# A nanobody against the acidic helices of a YueH-like protein

How can a binder grip a surface crowded with carboxylates? On the YueH-like protein from Salinicoccus, this helical site mixed glutamates and aspartates with a few nonpolar side chains. Covering the nonpolar ones meant approaching the acids, which are costly to pull out of water without a polar partner.

Target sequence: MQQTKIDIGGATAPAYIYDNDKETYIISIPYINFSLELSQALPREDAEDEIIAHLFHMMDEDECAEIAGTLMDAADKQ

Starting nanobody: EVQLQASGGGFVQPGGSLRLSCAASGATFGTPLTGWFRQAPGKEREFVSAILNSVLEGHYYADSVKGRFTISRDNSKNTVYLQMNSLRAEDTATYYCAWLLRIGRSTYTSYWGQGTQVTVSS

Predicted structure:
Amino acid sequence: MQQTKIDIGGATAPAYIYDNDKETYIISIPYINFSLELSQALPREDAEDEIIAHLFHMMDEDECAEIAGTLMDAADKQ
Amino acid sequence: EVQLQASGGGFVQPGGSLRLSCAASGATFGTPLTGWFRQAPGKEREFVSAILNSVLEGHYYADSVKGRFTISRDNSKNTVYLQMNSLRAEDTATYYCAWLLRIGRSTYTSYWGQGTQVTVSS
Repeated sequence: MQQTKIDIGGATAPAYIYDNDKETYIISIPYINFSLELSQALPREDAEDEIIAHLFHMMDEDECAEIAGTLMDAADKQ
Repeated sequence: EVQLQASGGGFVQPGGSLRLSCAASGATFGTPLTGWFRQAPGKEREFVSAILNSVLEGHYYADSVKGRFTISRDNSKNTVYLQMNSLRAEDTATYYCAWLLRIGRSTYTSYWGQGTQVTVSS
């Protein structure tokens, strides 16, 4: 499991990326009650788009894109 | 260049319906995320709905519009629709569509259409 830090509205929050049996990632950002399971077969660009779509309702597009990139950087390190 | 044209606004009585359209030219790749946002005078822009054209195609809605609004996409026309039913006075706003286009690794840019006015009043 990887832990990383993301910026939400100017505050730093922890995020967690769990490798579920080499098949999916389980992503958790507890401060905003966010949880998402993604297939590891998704190309990175599609995974980022999916993360952004789930964040879009609560933050602007630049913030969503930065968070998605940070999460996938952490996932790729696993 | 991506160019967006938003249309379909107007005046409608409470309980009425409108369908907004956001047509894009040149956007045939990068599987865009398309969103609808609205802004009433003196308020910040708020999210309304989004559609993701990916393997797991997703439809997303603000809590205030769930069950009343439906987002859809016609890929043959590069057009996203927002069907707005059971309209209320608080839905009155300028509605904007935006396409989020990938321009690099973890780098996106947004294209915004001109707003279309929706007014819900007796």

Numbering runs sequentially along each chain, without an antibody scheme. All structures and binding effects were computed, with outcomes reflecting how a structure prediction model rated the interface; nothing was measured. Every substitution was in the nanobody, and each design was compared with its parent, the best one so far.

## The loops around target E48 and D49

L52Y+S106T scored below the starting nanobody. In CDR2, L52 had rested against target D49, E50 and A53, while S106 in CDR3 hydrogen-bonded to target R44 and E48. The variant could not be placed reliably, leaving the cause open.

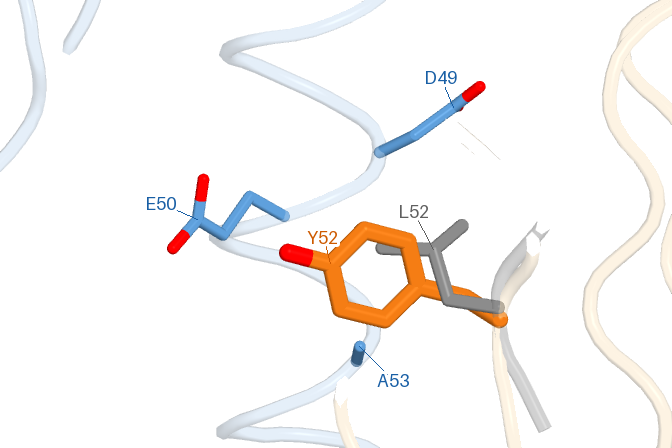
L52Y by target D49, E50 and A53, with the old side chain gray, the new one orange and target residues blue. Only one of the repeated predictions is pictured each time, with dashes for its possible hydrogen bonds; a bond that most other predictions lack is treated as absent in the text.

L52M+S106W+Y108D was a poorer predicted binder. The parent's Y108 in CDR3 had hydrogen-bonded to target E48 and D49 and covered I52 and A65. No trustworthy complex emerged, but aspartate would plausibly forfeit that packing and repel the acids.

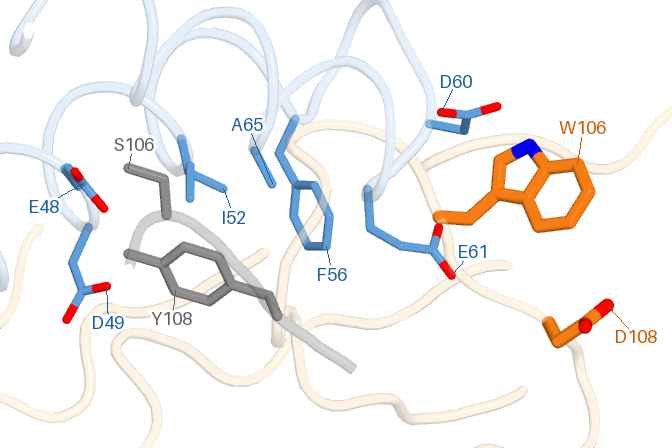
Y108D and S106W laid onto the parent's pose, near target E48, D49, I52 and E61.

R102P+R105T+Y108K was predicted to be damaging. It removed CDR3 salt bridges from R102 to target D49 and from R105 to target D73, along with the tyrosine ring. The binding mode was uncertain, and the lysine evidently did not compensate.

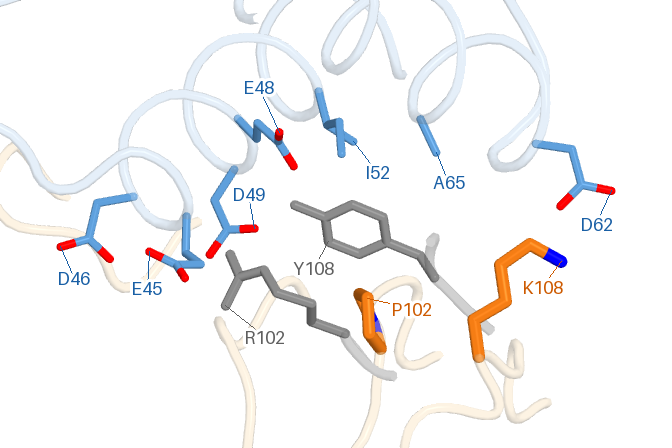
Y108K and R102P laid onto the parent's pose, near target E45, E48, D49 and I52.

## The flanks at target E50 and E61

V55G+G58K+S110A scored above the parent and replaced it. Where CDR2's G58 had made no lasting contact, lysine lay against target E50 and formed a salt bridge, a likely source of the gain. In CDR3, A110 still touched target E61 but lacked serine's hydrogen bond, while position 55 stayed peripheral. Nanobody L100 also reached target F56, and S106 lost its bond to target R44.

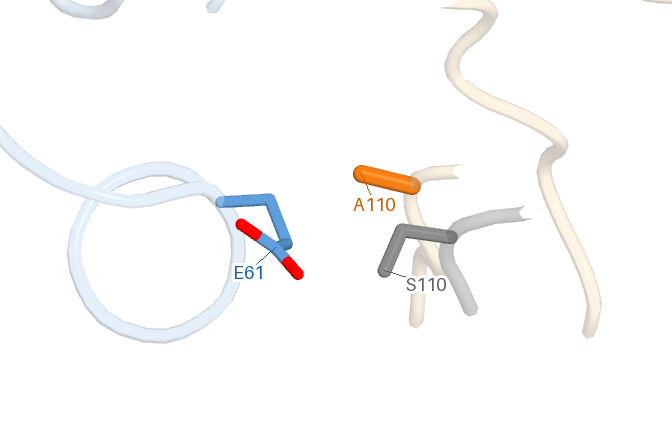
S110A beside target E61.

L52S+Y108D+A110N came out far below this parent. Its placement was unreliable, though shrinking the leucine and tyrosine presumably uncovered target A53 and I52, and aspartate again faced target D49.

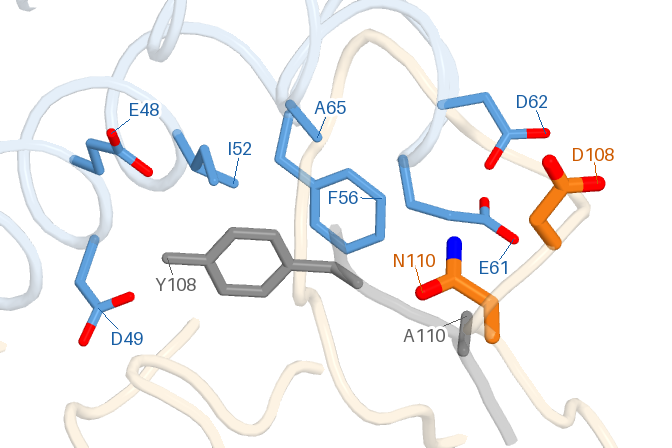
Y108D and A110N laid onto the parent's pose, near target D49, I52, F56 and E61.

L100V+T109K, both in CDR3, was a far better predicted binder and became the parent. Leucine had touched target F56 and E61, whereas valine touched only F56. Nanobody A110 now reached that ring too and bonded to target E61 through its backbone, and framework F37 met target H57, although L33 lost target I52. The shorter valine may have let the loop settle closer. K109 only grazed target E61, as threonine had, so its share was unclear.

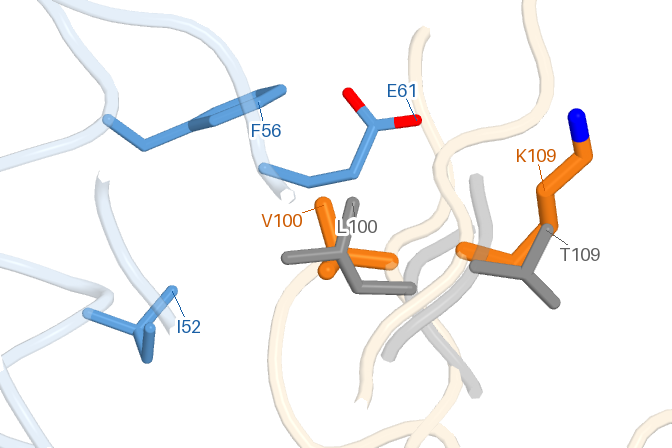
L100V and T109K with target I52, F56 and E61.

## CDR2 and the tip of CDR3

L52N+S54G+G55E+S106N scored far below the parent, with no dependable binding mode. In CDR2, S54 had hydrogen-bonded to target D46 and D49. Removing its hydroxyl and adding a glutamate near D46 may have hurt, as may changing the leucine or S106's bond to target E48.

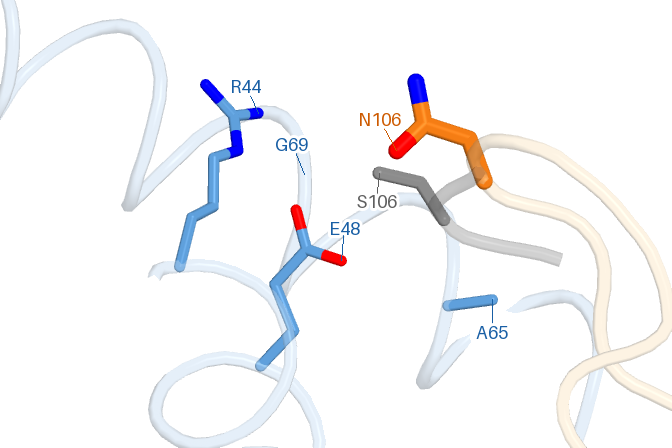
S106N near target R44, E48, A65 and G69.

G30N+N53I+S106P+T107V was predicted to be advantageous and was carried forward. Proline traded serine's hydrogen bond for packing against target E48 and G69, and may have stiffened the loop. Nanobody R102 gained a salt bridge to target E48, offering that acid another partner, and Y108 reached target E61. The other new residues made no consistent contact.

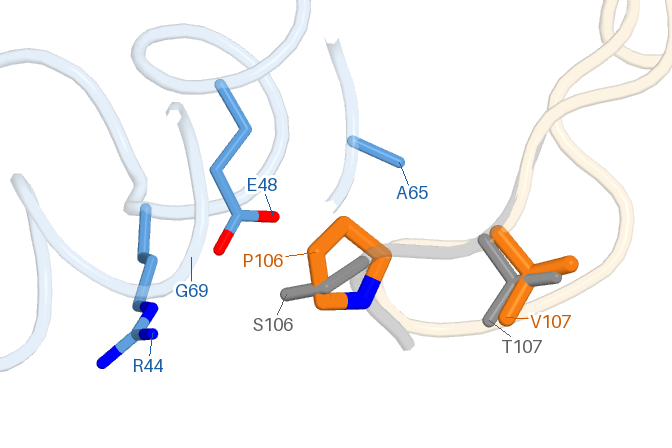
S106P and T107V near target R44, E48, A65 and G69.

L56G+R105K also scored above its parent and took over. Position 56 in CDR2 had no stable contact either way. R105 had by then only brushed target R44, E45 and E48, and lysine brushed just E45. Nanobody L33 regained target I52, while R102 lost its bond to the target E45 backbone. These shifts did not clearly explain the gain.

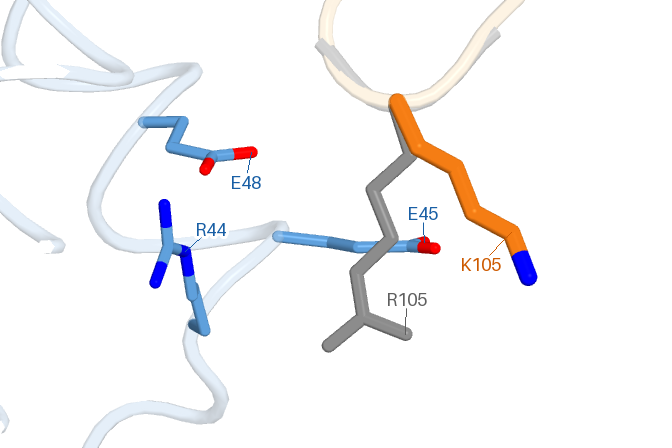
R105K near target R44, E45 and E48.

V100L+P106S+A110S, a set of reversions, was a poorer predicted binder. Leucine touched target E61 again, and the serines restored hydrogen bonds to target E48 and E61. However, proline's packing on target E48, A65 and G69 disappeared, as did the nanobody's contacts from L52 to target A53, S54 to target D46 and R102 to target E48. Close fit seemed to matter more than the restored bonds.

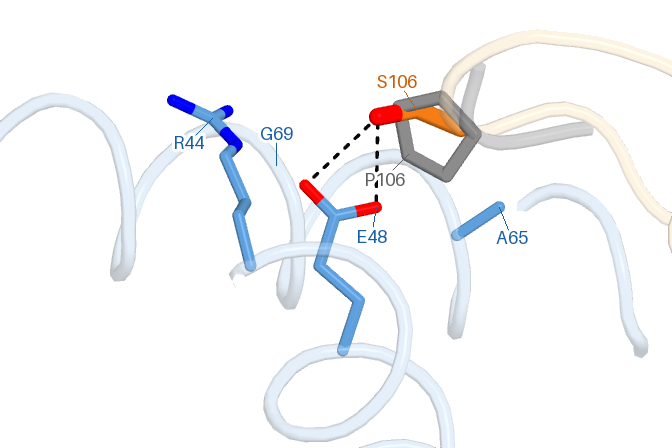
P106S near target R44, E48, A65 and G69.

K58G+P106S+K109T likewise scored below the parent. The salt bridge to target E50 vanished, and S106 bonded to target E48, again at the apparent expense of R102's bridge to it. Position 109 stayed marginal. Nanobody K105 approached the like-charged target R44, F37 left target H57, and Y108 lost its bond to the target D49 backbone.

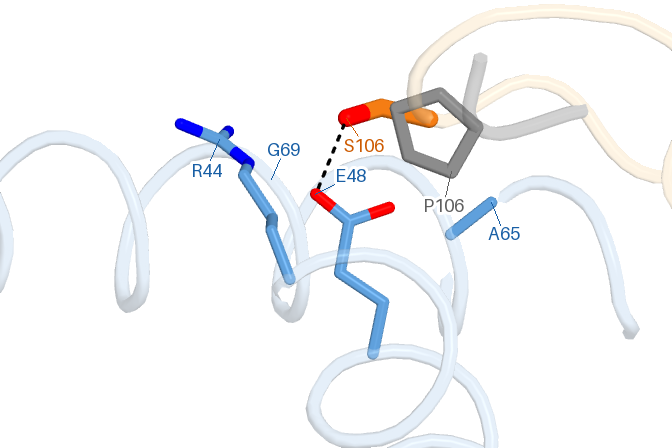
P106S with target R44, E48, A65 and G69.

## Along the helix from target E45 to F56

V100I+R102N was predicted to be severely damaging. R102 had lain along target E45 and bridged to E48 and D49, a job that short, neutral asparagine could hardly do. Without a credible complex, crowding of target F56 by isoleucine could not be excluded.

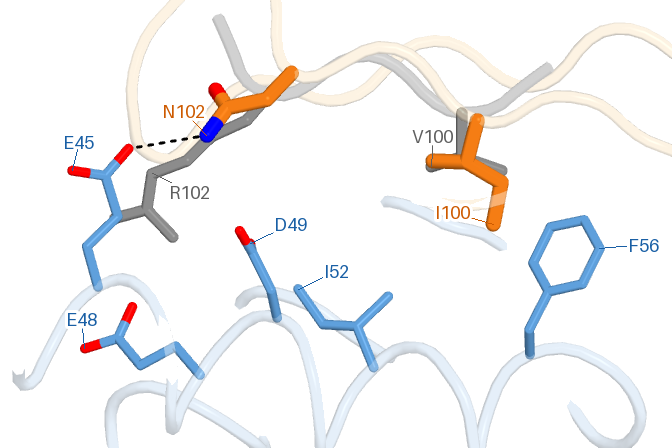
R102N and V100I near target E45, E48, D49, I52 and F56.

S54R+G55K was a much poorer predicted binder, despite adding positive charge near acids. S54 had sat against target D49 and bonded to it and D46, with G55 skimming target L42 and D46. Long side chains may not have fitted there, although the modelled placement was too uncertain to tell.

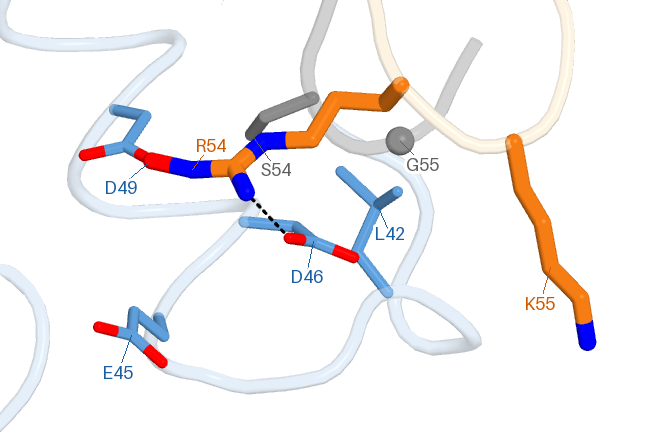
S54R and G55K near target L42, E45, D46 and D49.

L33Y+S54Y scored far below the parent, also without a settled orientation. In CDR1, L33 had nestled against target I52, A53 and F56. Tyrosine could have buried an unpaired hydroxyl there or overfilled the serine's space.

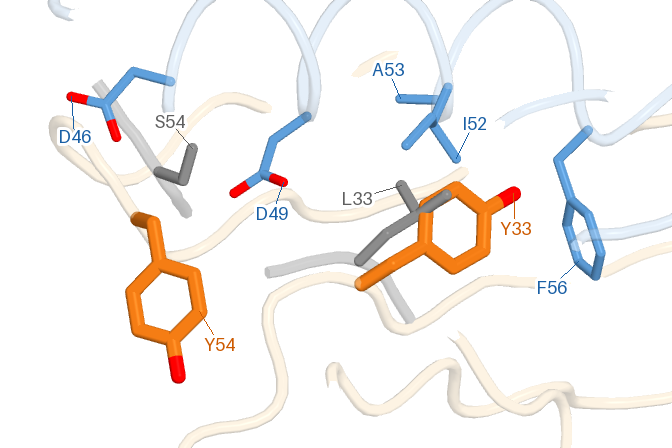
L33Y and S54Y near target D46, D49, I52, A53 and F56.

For L33F+P106R, the prediction was a poorer binder. Phenylalanine kept leucine's partners. Arginine formed salt bridges with target E48 and D73 and still touched G69, but gave up A65 and approached the positive R44. CDR2 also loosened, with L52 leaving target A53, S54 losing its bond to target D46 and K58 no longer lying against target E50. Either larger residue might have shifted the fit.

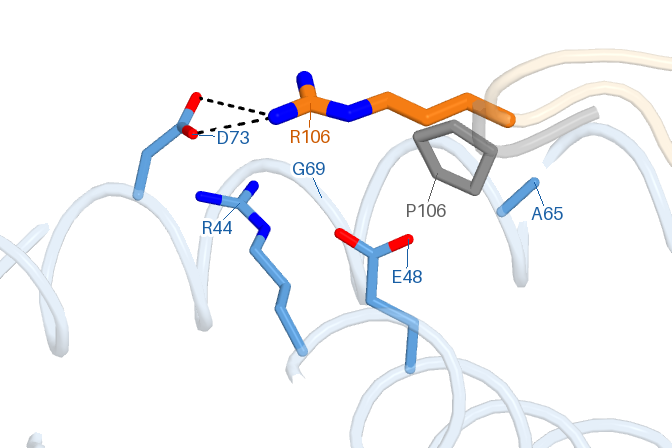
P106R with target R44, E48, A65, G69 and D73.

L33F+Y108K was predicted to be highly damaging and gave no reliable complex. Y108 had bonded to target D49, including its backbone, while contacting I52, E61 and A65. Since F33 had been accommodated in the previous design, suspicion fell on lysine, which offered charge but no broad ring.

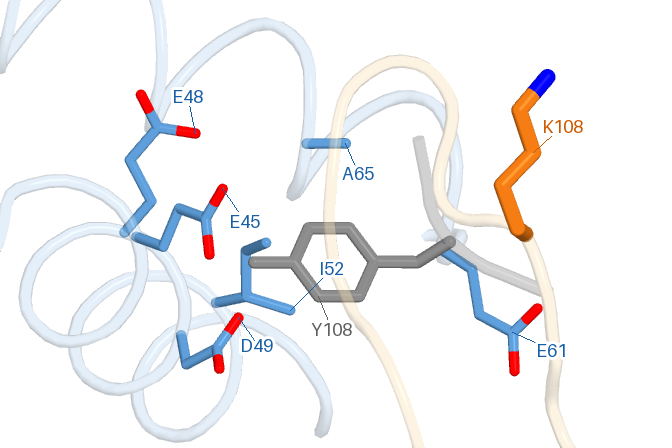
Y108K near target E48, D49, I52, E61 and A65.

S54Y+K58M scored far below the parent. Its geometry was unresolved, but tyrosine probably disrupted serine's bonds to target D46 and D49, and neutral methionine could not form a salt bridge with target E50.

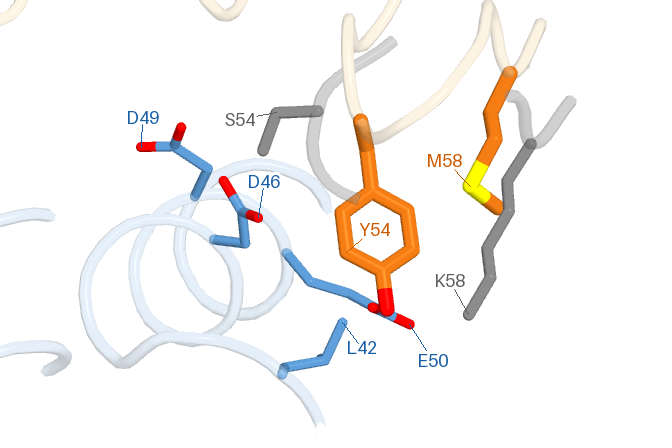
S54Y and K58M near target L42, D46, D49 and E50.

## What this target wants from a binder

The best design combined V55G+G58K+S110A, L100V+T109K, G30N+N53I+S106P+T107V and L56G+R105K. It was a far better predicted binder than the start, with a confidently modelled interface.

Its sequence: EVQLQASGGGFVQPGGSLRLSCAASGATFNTPLTGWFRQAPGKEREFVSAILISGGEKHYYADSVKGRFTISRDNSKNTVYLQMNSLRAEDTATYYCAWVLRIGKPVYKAYWGQGTQVTVSS

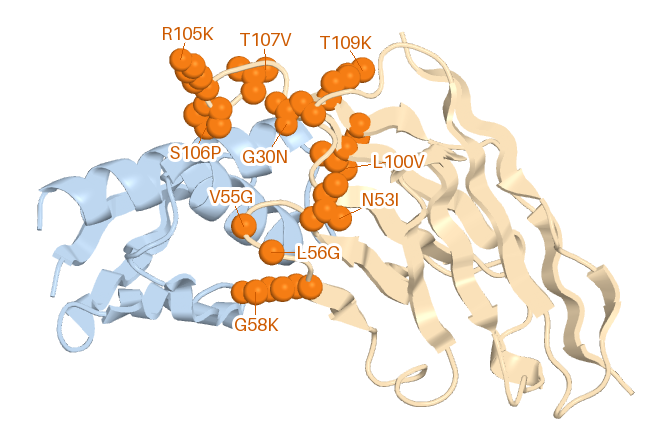
The final complex, with the target pale blue, the nanobody pale orange and side chains differing from the start as orange spheres.

The predictions favored nonpolar cover for target I52, A53, F56 and H57. On the nanobody, that came from L33, L52, compact V100 and A110, and the framework aromatics F37, F47, Y60 and W112. Proline at 106 suited the surface at target A65 and G69.

Around that patch, they favored well-placed partners for the acids: arginine at 102 for target E48 and D49, lysine at 58 for target E50, a small hydroxyl at 54 for target D46 and D49, and tyrosine at 108 to combine hydrogen bonding with packing.

They disfavored designs with bulk at 54, charge in place of Y108, or replacements for L52 or R102. Because substitutions always came in groups, these preferences were inferences, but positive charge appeared useful only where it preserved the close fit.